The chemical problem at this site was how to cover exposed hydrophobic side chains while also accommodating the arginines, lysines and amides scattered among them. The target was a Fido domain-containing protein from Bacteroidota, possibly a single domain of it, and the site was mostly helical. Every structure here was modeled, and every effect on binding is an estimate that no experiment has tested.

The target sequence: MRFLTKAEIIFLNKNNVQRFGGNFVPPSNLLNENPLDYLVEIVNSEYFGQKLYPEIYDIAAVYLFNIICNHVFTDGNKRAGLDSCLLFLNFNGYQLQDKITNEILTDFILSVASGHETLESVQGWLKLHIEVLNFNTQNKQE

The starting minibinder, 66 residues long: MKNTEFSDESLKILLKLQDEYKKAGSEEEKKKILEKYKKEFSNISDDEKEIEALLRLAKRGANFDL

Co-folded model of the target and the binder:
Amino acid sequence: MRFLTKAEIIFLNKNNVQRFGGNFVPPSNLLNENPLDYLVEIVNSEYFGQKLYPEIYDIAAVYLFNIICNHVFTDGNKRAGLDSCLLFLNFNGYQLQDKITNEILTDFILSVASGHETLESVQGWLKLHIEVLNFNTQNKQE
Amino acid sequence: MKNTEFSDESLKILLKLQDEYKKAGSEEEKKKILEKYKKEFSNISDDEKEIEALLRLAKRGANFDL
Repeated sequence: MRFLTKAEIIFLNKNNVQRFGGNFVPPSNLLNENPLDYLVEIVNSEYFGQKLYPEIYDIAAVYLFNIICNHVFTDGNKRAGLDSCLLFLNFNGYQLQDKITNEILTDFILSVASGHETLESVQGWLKLHIEVLNFNTQNKQE
Repeated sequence: MKNTEFSDESLKILLKLQDEYKKAGSEEEKKKILEKYKKEFSNISDDEKEIEALLRLAKRGANFDL
């Protein structure tokens, strides 16, 4: 299983802030490093010899939920949380189903950001809406 | 480069890719843009999985404003 590094998560925030003309405070755009340091530690952690987050969708949910809800960055937390989730899924051979439009995804992310989701509900949502990567999406002539 | 940790050079490539992909007028043009930038990423990284993941992120996010 391939986890995200701290540097990769910062990179995703930097990309989004620079695309949209937001503020990026060097070197990392972090208010406090502790929330991000904690996140990268817990995703592969064990409790009583059991993986705390054993499934792909469990770990993806932790990236999404913790980055958004703990306000990891000074700006761009919603997008950084989403992009970290998607990048982790892709690294591990998964993607969101094609039926998940940007409108559906936006509504879900706003629900997370407004405090209407729990970690468990995010895990359940991802379990229902991810699929194994489909390499034939490059074949558009059918 | 064998092991990239998403350098400043990767960021510059990703920003250009996202801008061109958003402006593309056809699916054929979008496909050519992805092939072009796959080559550019390959010049700085040997990690195919990282390259493909960045390409998919750019594709998904091109017209997505959150």

The binder's first helix lay along target Phe11 and Asn15, its third helix crossed target Leu86 and Phe91, and its tail reached target Arg79. Substitutions always refer to the binder, and each candidate was compared with its parent, the best design up to that point.

The first candidate was S7R+K31S+A53K+F64V. Binder Ser7 had grazed target Phe11, Lys31 had no lasting partner, Ala53 had sat against target Phe91, and Phe64 had touched target Arg79, Leu82, Asn102, Leu105 and Thr106. Introduced together, these were a large setback for predicted binding. No reliable complex emerged. Shrinking the ring or pushing lysine against Phe91 could have been responsible, but neither was tested alone.

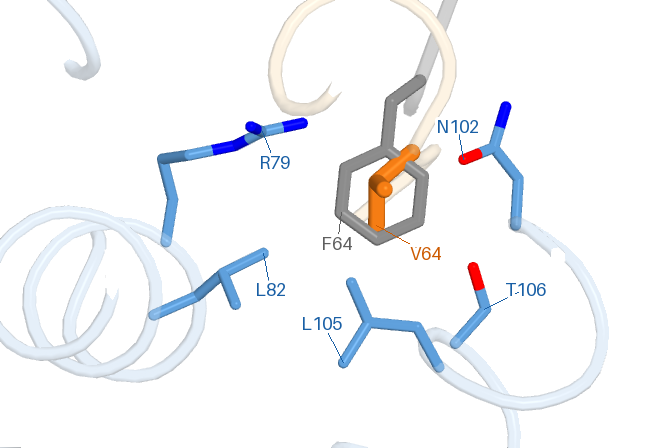
F64V near target Arg79, Leu82, Asn102, Leu105 and Thr106, with the old side chain gray, the new one orange and target residues blue. These views use one predicted model apiece and draw its polar contacts as dashes; the text counts only contacts that most of the models share.

L66Y changed the terminal leucine, which had rested against target Lys78, Arg79, Thr106 and Ile109. The model suggested that it hindered recognition. Tyrosine reached Leu82 and made a backbone hydrogen bond to Arg79, but left Ile109, perhaps because a flat ring fitted that spot less well.

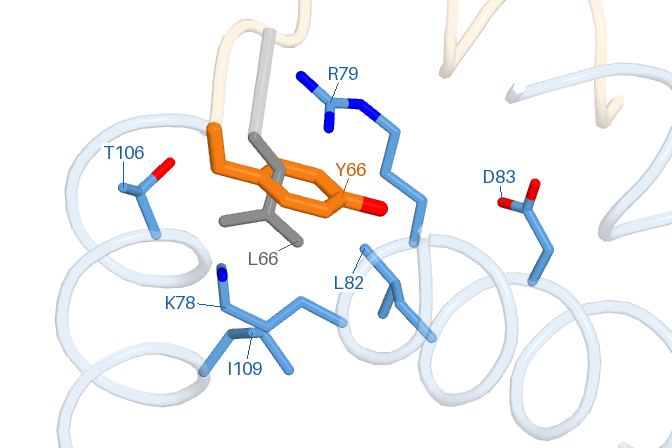
L66Y with target Lys78, Arg79, Leu82, Thr106 and Ile109.

K31S then came alone, at a second-helix position with no persistent target contact. The prediction was that the parent would be matched as a binder. Serine found no partner either, so this substitution probably had not caused the first candidate's trouble.

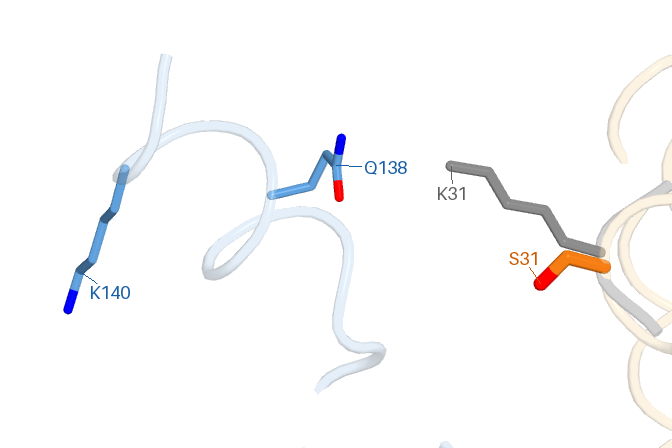
K31S with target Gln138 and Lys140.

K31M replaced the same unengaged lysine. My read of the prediction was probably no real difference. Methionine also stayed off the target, and binder Arg56 lost touch with target Asn90 at no evident cost. The starting design remained the parent.

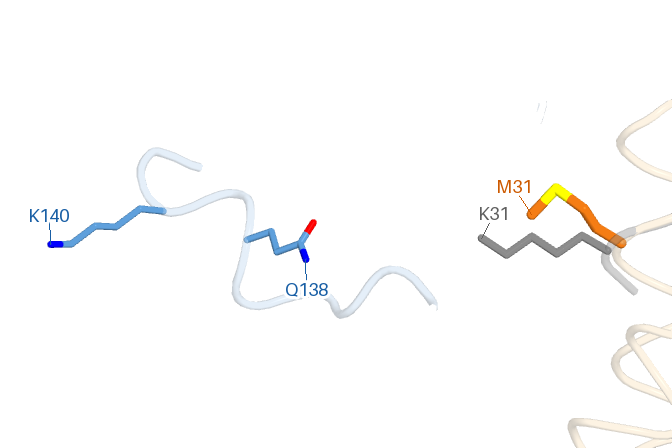
K31M with target Gln138 and Lys140.

F6I altered a loop residue that had nestled among target Glu8, Phe11, Leu87 and Phe91. In this binder, it was a predicted setback. Isoleucine gained a backbone hydrogen bond to Glu8 but lost Phe11 and Leu87, suggesting that it was too short to span the hydrophobic patch.

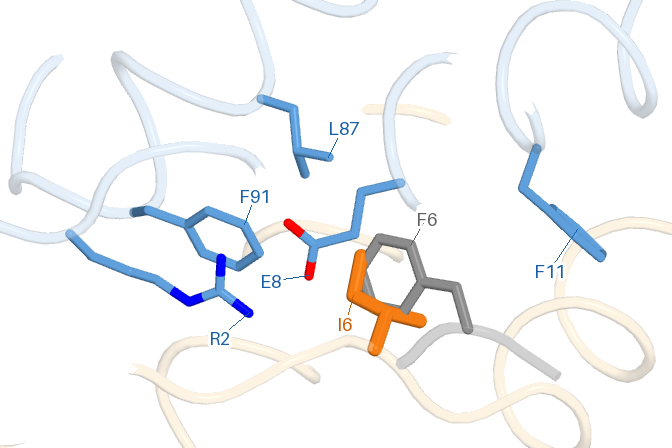
F6I with target Glu8, Phe11, Leu87 and Phe91.

L14Y replaced a first-helix leucine lying against target Phe11 and Asn15. The model suggested that it enhanced recognition, and it became the parent. Tyrosine kept both partners, plausibly offering them a broader surface. Elsewhere, binder Gln18 gained a hydrogen bond to target Arg19 and the third helix added contacts with target Asn90 and Leu87, although some others, including binder Phe6 with Leu87, disappeared.

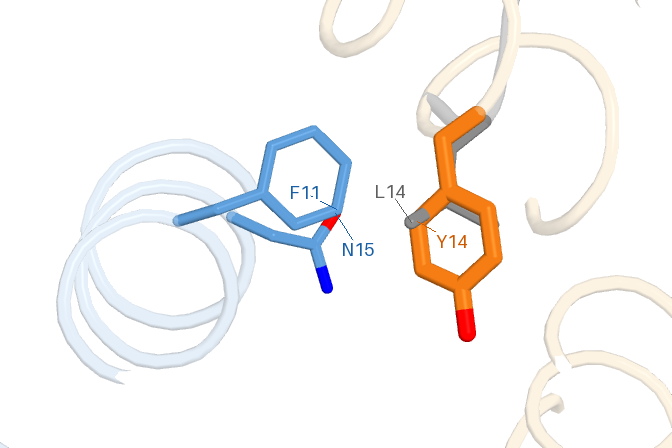
L14Y with target Phe11 and Asn15.

Q18L removed the amide that had hydrogen-bonded to target Asn15 and Arg19. The parent was predicted to remain the better binder. Leucine still leaned on Arg19 but could make neither bond, which likely explained the loss.

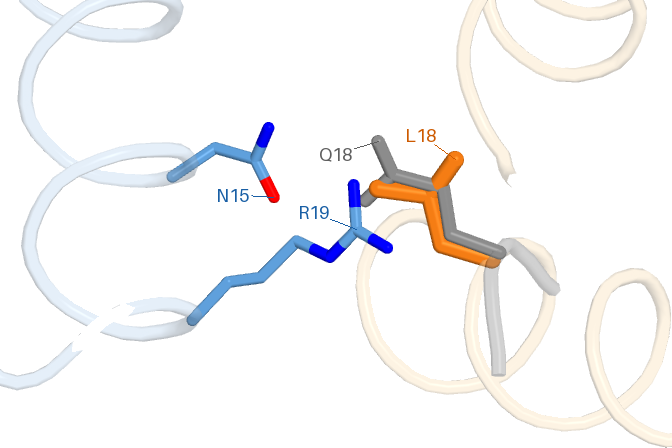
Q18L with target Asn15 and Arg19.

F64Y added a hydroxyl to the tail ring that had contacted target Leu82, Asn102, Leu105 and Thr106, with a backbone hydrogen bond to Arg79. I read the prediction as a probable loss in affinity. Tyrosine retained only Leu82 and Asn102, and binder Arg60 lost its hydrogen bond to Asn102. The pocket seemed poorly suited to the longer, more polar ring.

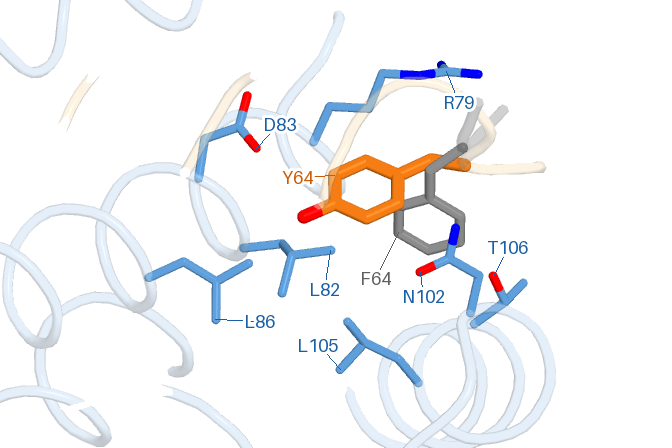
F64Y with target Arg79, Leu82, Asn102, Leu105 and Thr106.

Next came F6Y+L15I+R56L+L66P. On the target, binder Phe6 had touched Glu8 and Phe11; Leu15 had met Asn15, Gln18 and Arg19; Arg56 had met Asn90 and Leu133; and Leu66 had reached Lys78, Arg79, Leu82 and Ile109. The combination was a setback for modeled binding. Tyr6 added a hydrogen bond to Glu8 and Leu56 kept its partners, but Ile15 lost Asn15 and Pro66 held only Arg79. A loosened tail was a plausible cause, though it was not isolated.

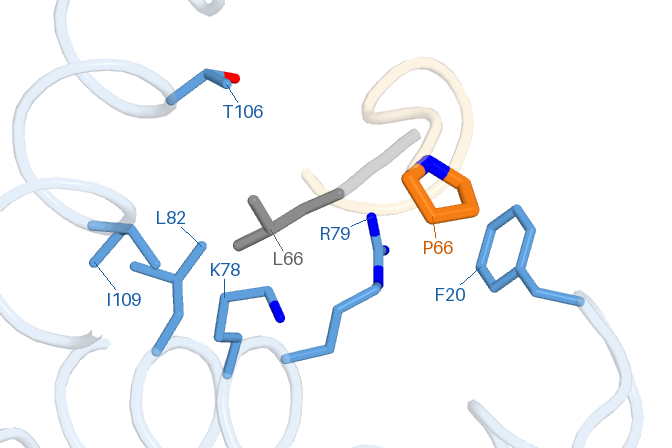
L66P with target Lys78, Arg79, Leu82 and Ile109.

E5L changed a loop glutamate that had no stable contact with the target. The model suggested improved recognition, so it joined L14Y in the parent. Leucine itself only brushed target Phe11, but binder Phe6 regained target Leu87 and Phe91, and binder Leu54 met Phe11. The benefit may have been indirect, through a better-seated loop.

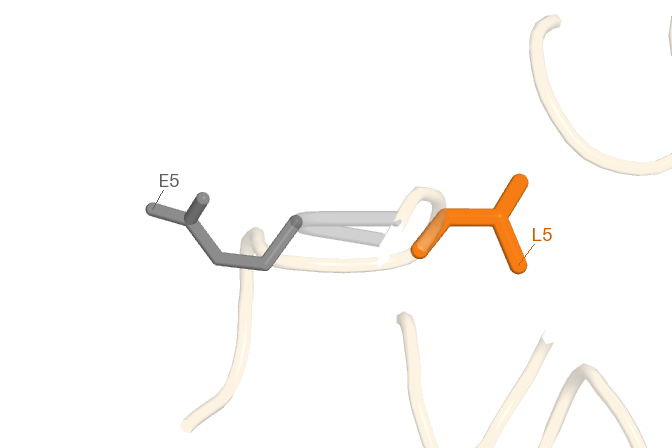
E5L, with the old binder laid onto the new pose and no target residue close enough to draw.

S42R involved another second-helix residue without a regular partner. The candidate was expected to match the parent and was not kept. Arginine stayed clear of the target too, presumably leaving its charge in solvent.

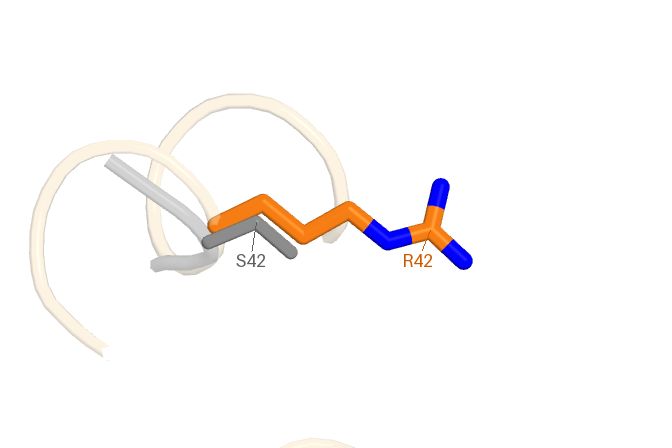
S42R, with no target residue close enough to draw.

In F6R+Q18M+R60M+A62Q, the ring that had covered target Glu8, Phe11, Leu87 and Phe91 was replaced along with several hydrogen-bonding residues. Binder Gln18 had bonded to target Asn15 and Arg19, Arg60 to target Asn102 and the Ile100 backbone, and Ala62, through its backbone, to target Arg19. My read of the model was probably a large loss in affinity. It offered no trustworthy arrangement to inspect. Charge in a hydrophobic patch and missing polar groups could each have contributed.

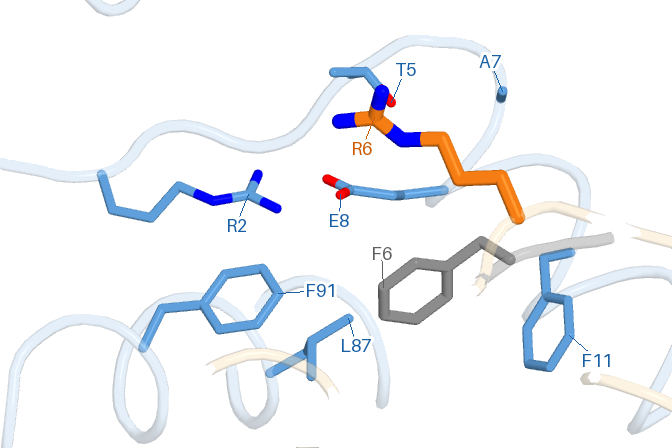
F6R laid onto the earlier design's pose, with target Glu8, Phe11, Leu87 and Phe91.

E50D shortened a third-helix acid that had formed a salt bridge with target Arg2, touched target Phe91 and sat near the like-charged target Glu8. It was a neutral change for predicted binding. Aspartate preserved all these relationships, so length seemed to matter little, although binder Leu54 slipped off target Phe11.

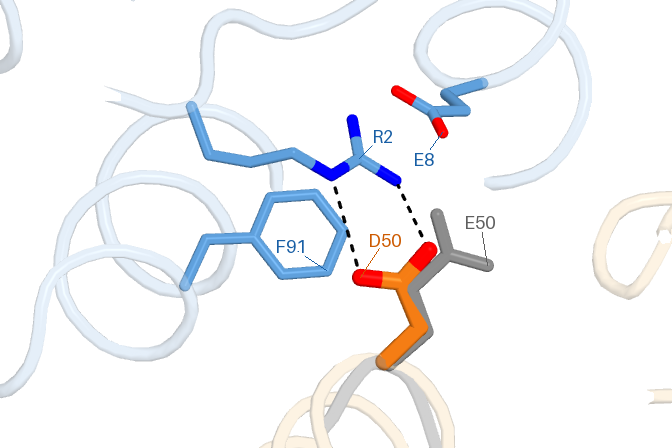
E50D with target Arg2, Glu8 and Phe91.

Y14I removed the ring lying against target Phe11 and Asn15. The model suggested that it severely hindered recognition. Isoleucine kept Phe11 but lost Asn15, and binder Ala53 parted from target Asn90. Since leucine had reached both Phe11 and Asn15, isoleucine's branching close to the backbone may have compounded the loss of the ring.

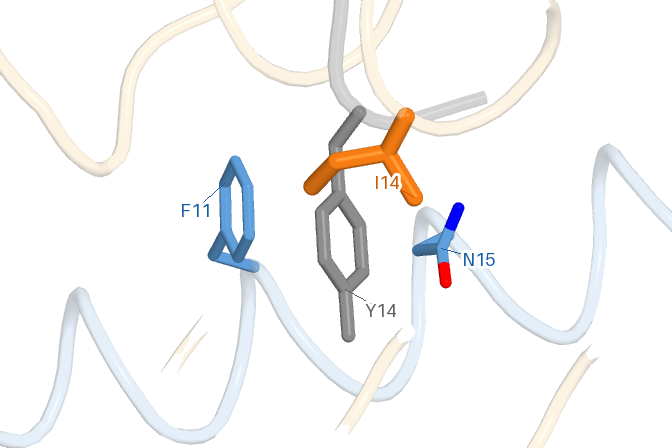
Y14I with target Phe11 and Asn15.

Then came S10G+Y14F+K59A+G61V. Binder Ser10 had skimmed target Phe11, Tyr14 had covered target Phe11 and Asn15, Lys59 had been unengaged, and Gly61 had made backbone hydrogen bonds to target Arg19 and Arg79. The parent was predicted to be outperformed, and the whole set was carried forward. Phe14 kept both partners, while Gly10 and Ala59 changed little. Val61 exchanged the hydrogen bonds for glancing contacts with target Arg19, Asp83 and Leu86, and binder Leu66 gained target Leu110 and a backbone bond to Arg79. The tail may have settled better, but no single substitution could take the credit.

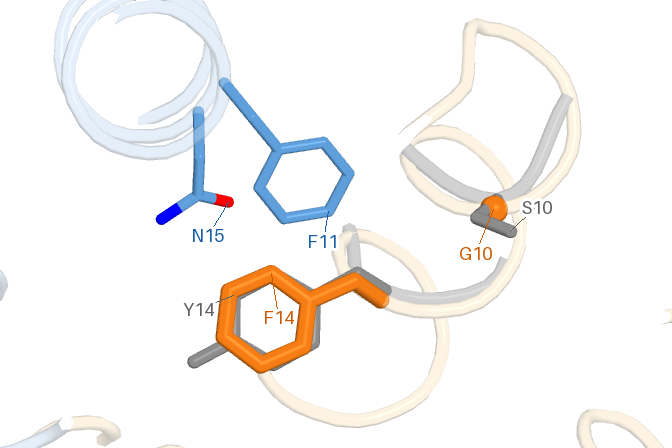
Y14F and S10G with target Phe11 and Asn15.

L11S replaced a leucine resting against target Phe11, Lys14 and Asn15. I read the prediction as probably no real difference, and the parent stayed. Serine kept Phe11 and hydrogen-bonded to target Asn15 and Gln18, apparently making up for its smaller surface.

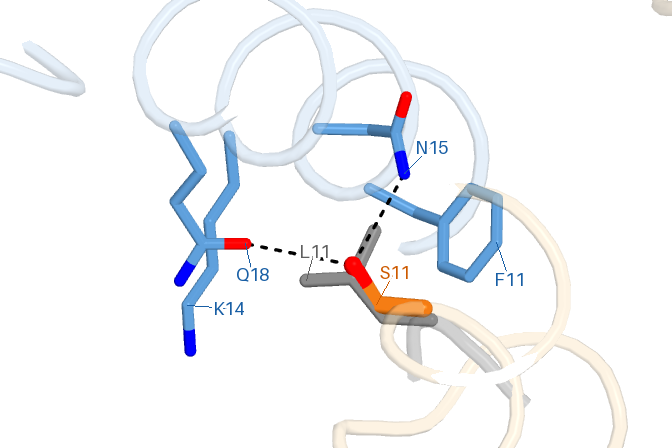
L11S with target Phe11, Lys14, Asn15 and Gln18.

E50D returned on the newer parent, where the glutamate had still paired with target Arg2 beside Glu8 and Phe91. Introduced here, it was again neutral for predicted binding and was not retained. Aspartate kept the same neighbors, suggesting that either acid served.

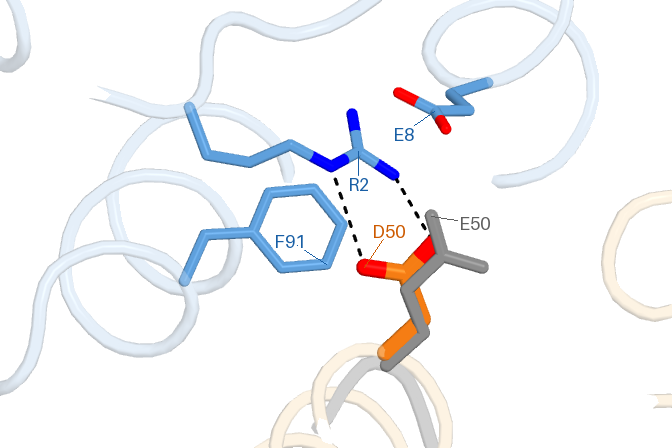
E50D in the newer parent, with target Arg2, Glu8 and Phe91.

The best design overall carried E5L+S10G+L14F+K59A+G61V. It had a confidently modeled interface and was predicted to bind far better than the starting design.

Its sequence: MKNTLFSDEGLKIFLKLQDEYKKAGSEEEKKKILEKYKKEFSNISDDEKEIEALLRLAARVANFDL

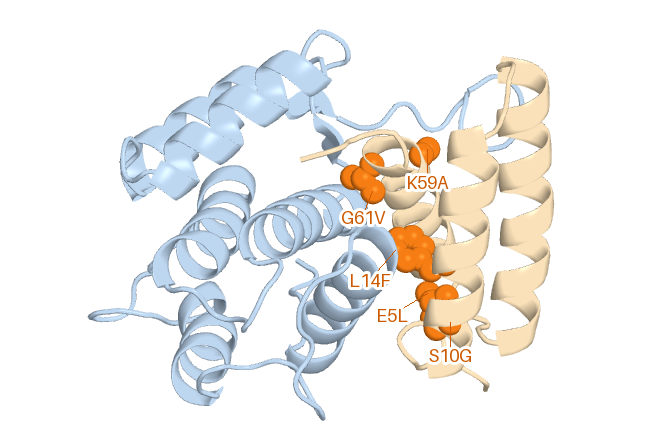
The whole final complex, with the target pale blue, the binder pale orange and side chains that differ from the start as orange spheres.

What, then, did this target want? The predictions favored phenylalanine at binder position 6, spanning target Phe11, Leu87 and Phe91, with leucine beside it at 5, and an aromatic ring at 14 against target Phe11 and Asn15. In the tail, they favored Phe64 against target Leu82 and Leu105, and Leu66 reaching target Ile109. Between these hydrophobic anchors, they favored Gln18 for hydrogen bonds to target Asn15 and Arg19. Binder Arg60 bonded to target Ile100 and Asn102, and Leu57 covered target Leu86 and Leu87, though neither was tested alone.

The models tolerated either acid at 50, leucine or serine at 11, and the changes tried at 31 and 42, which made no lasting contact. They argued against isoleucine at 6 or 14, leucine at 18, and tyrosine at 64 or 66.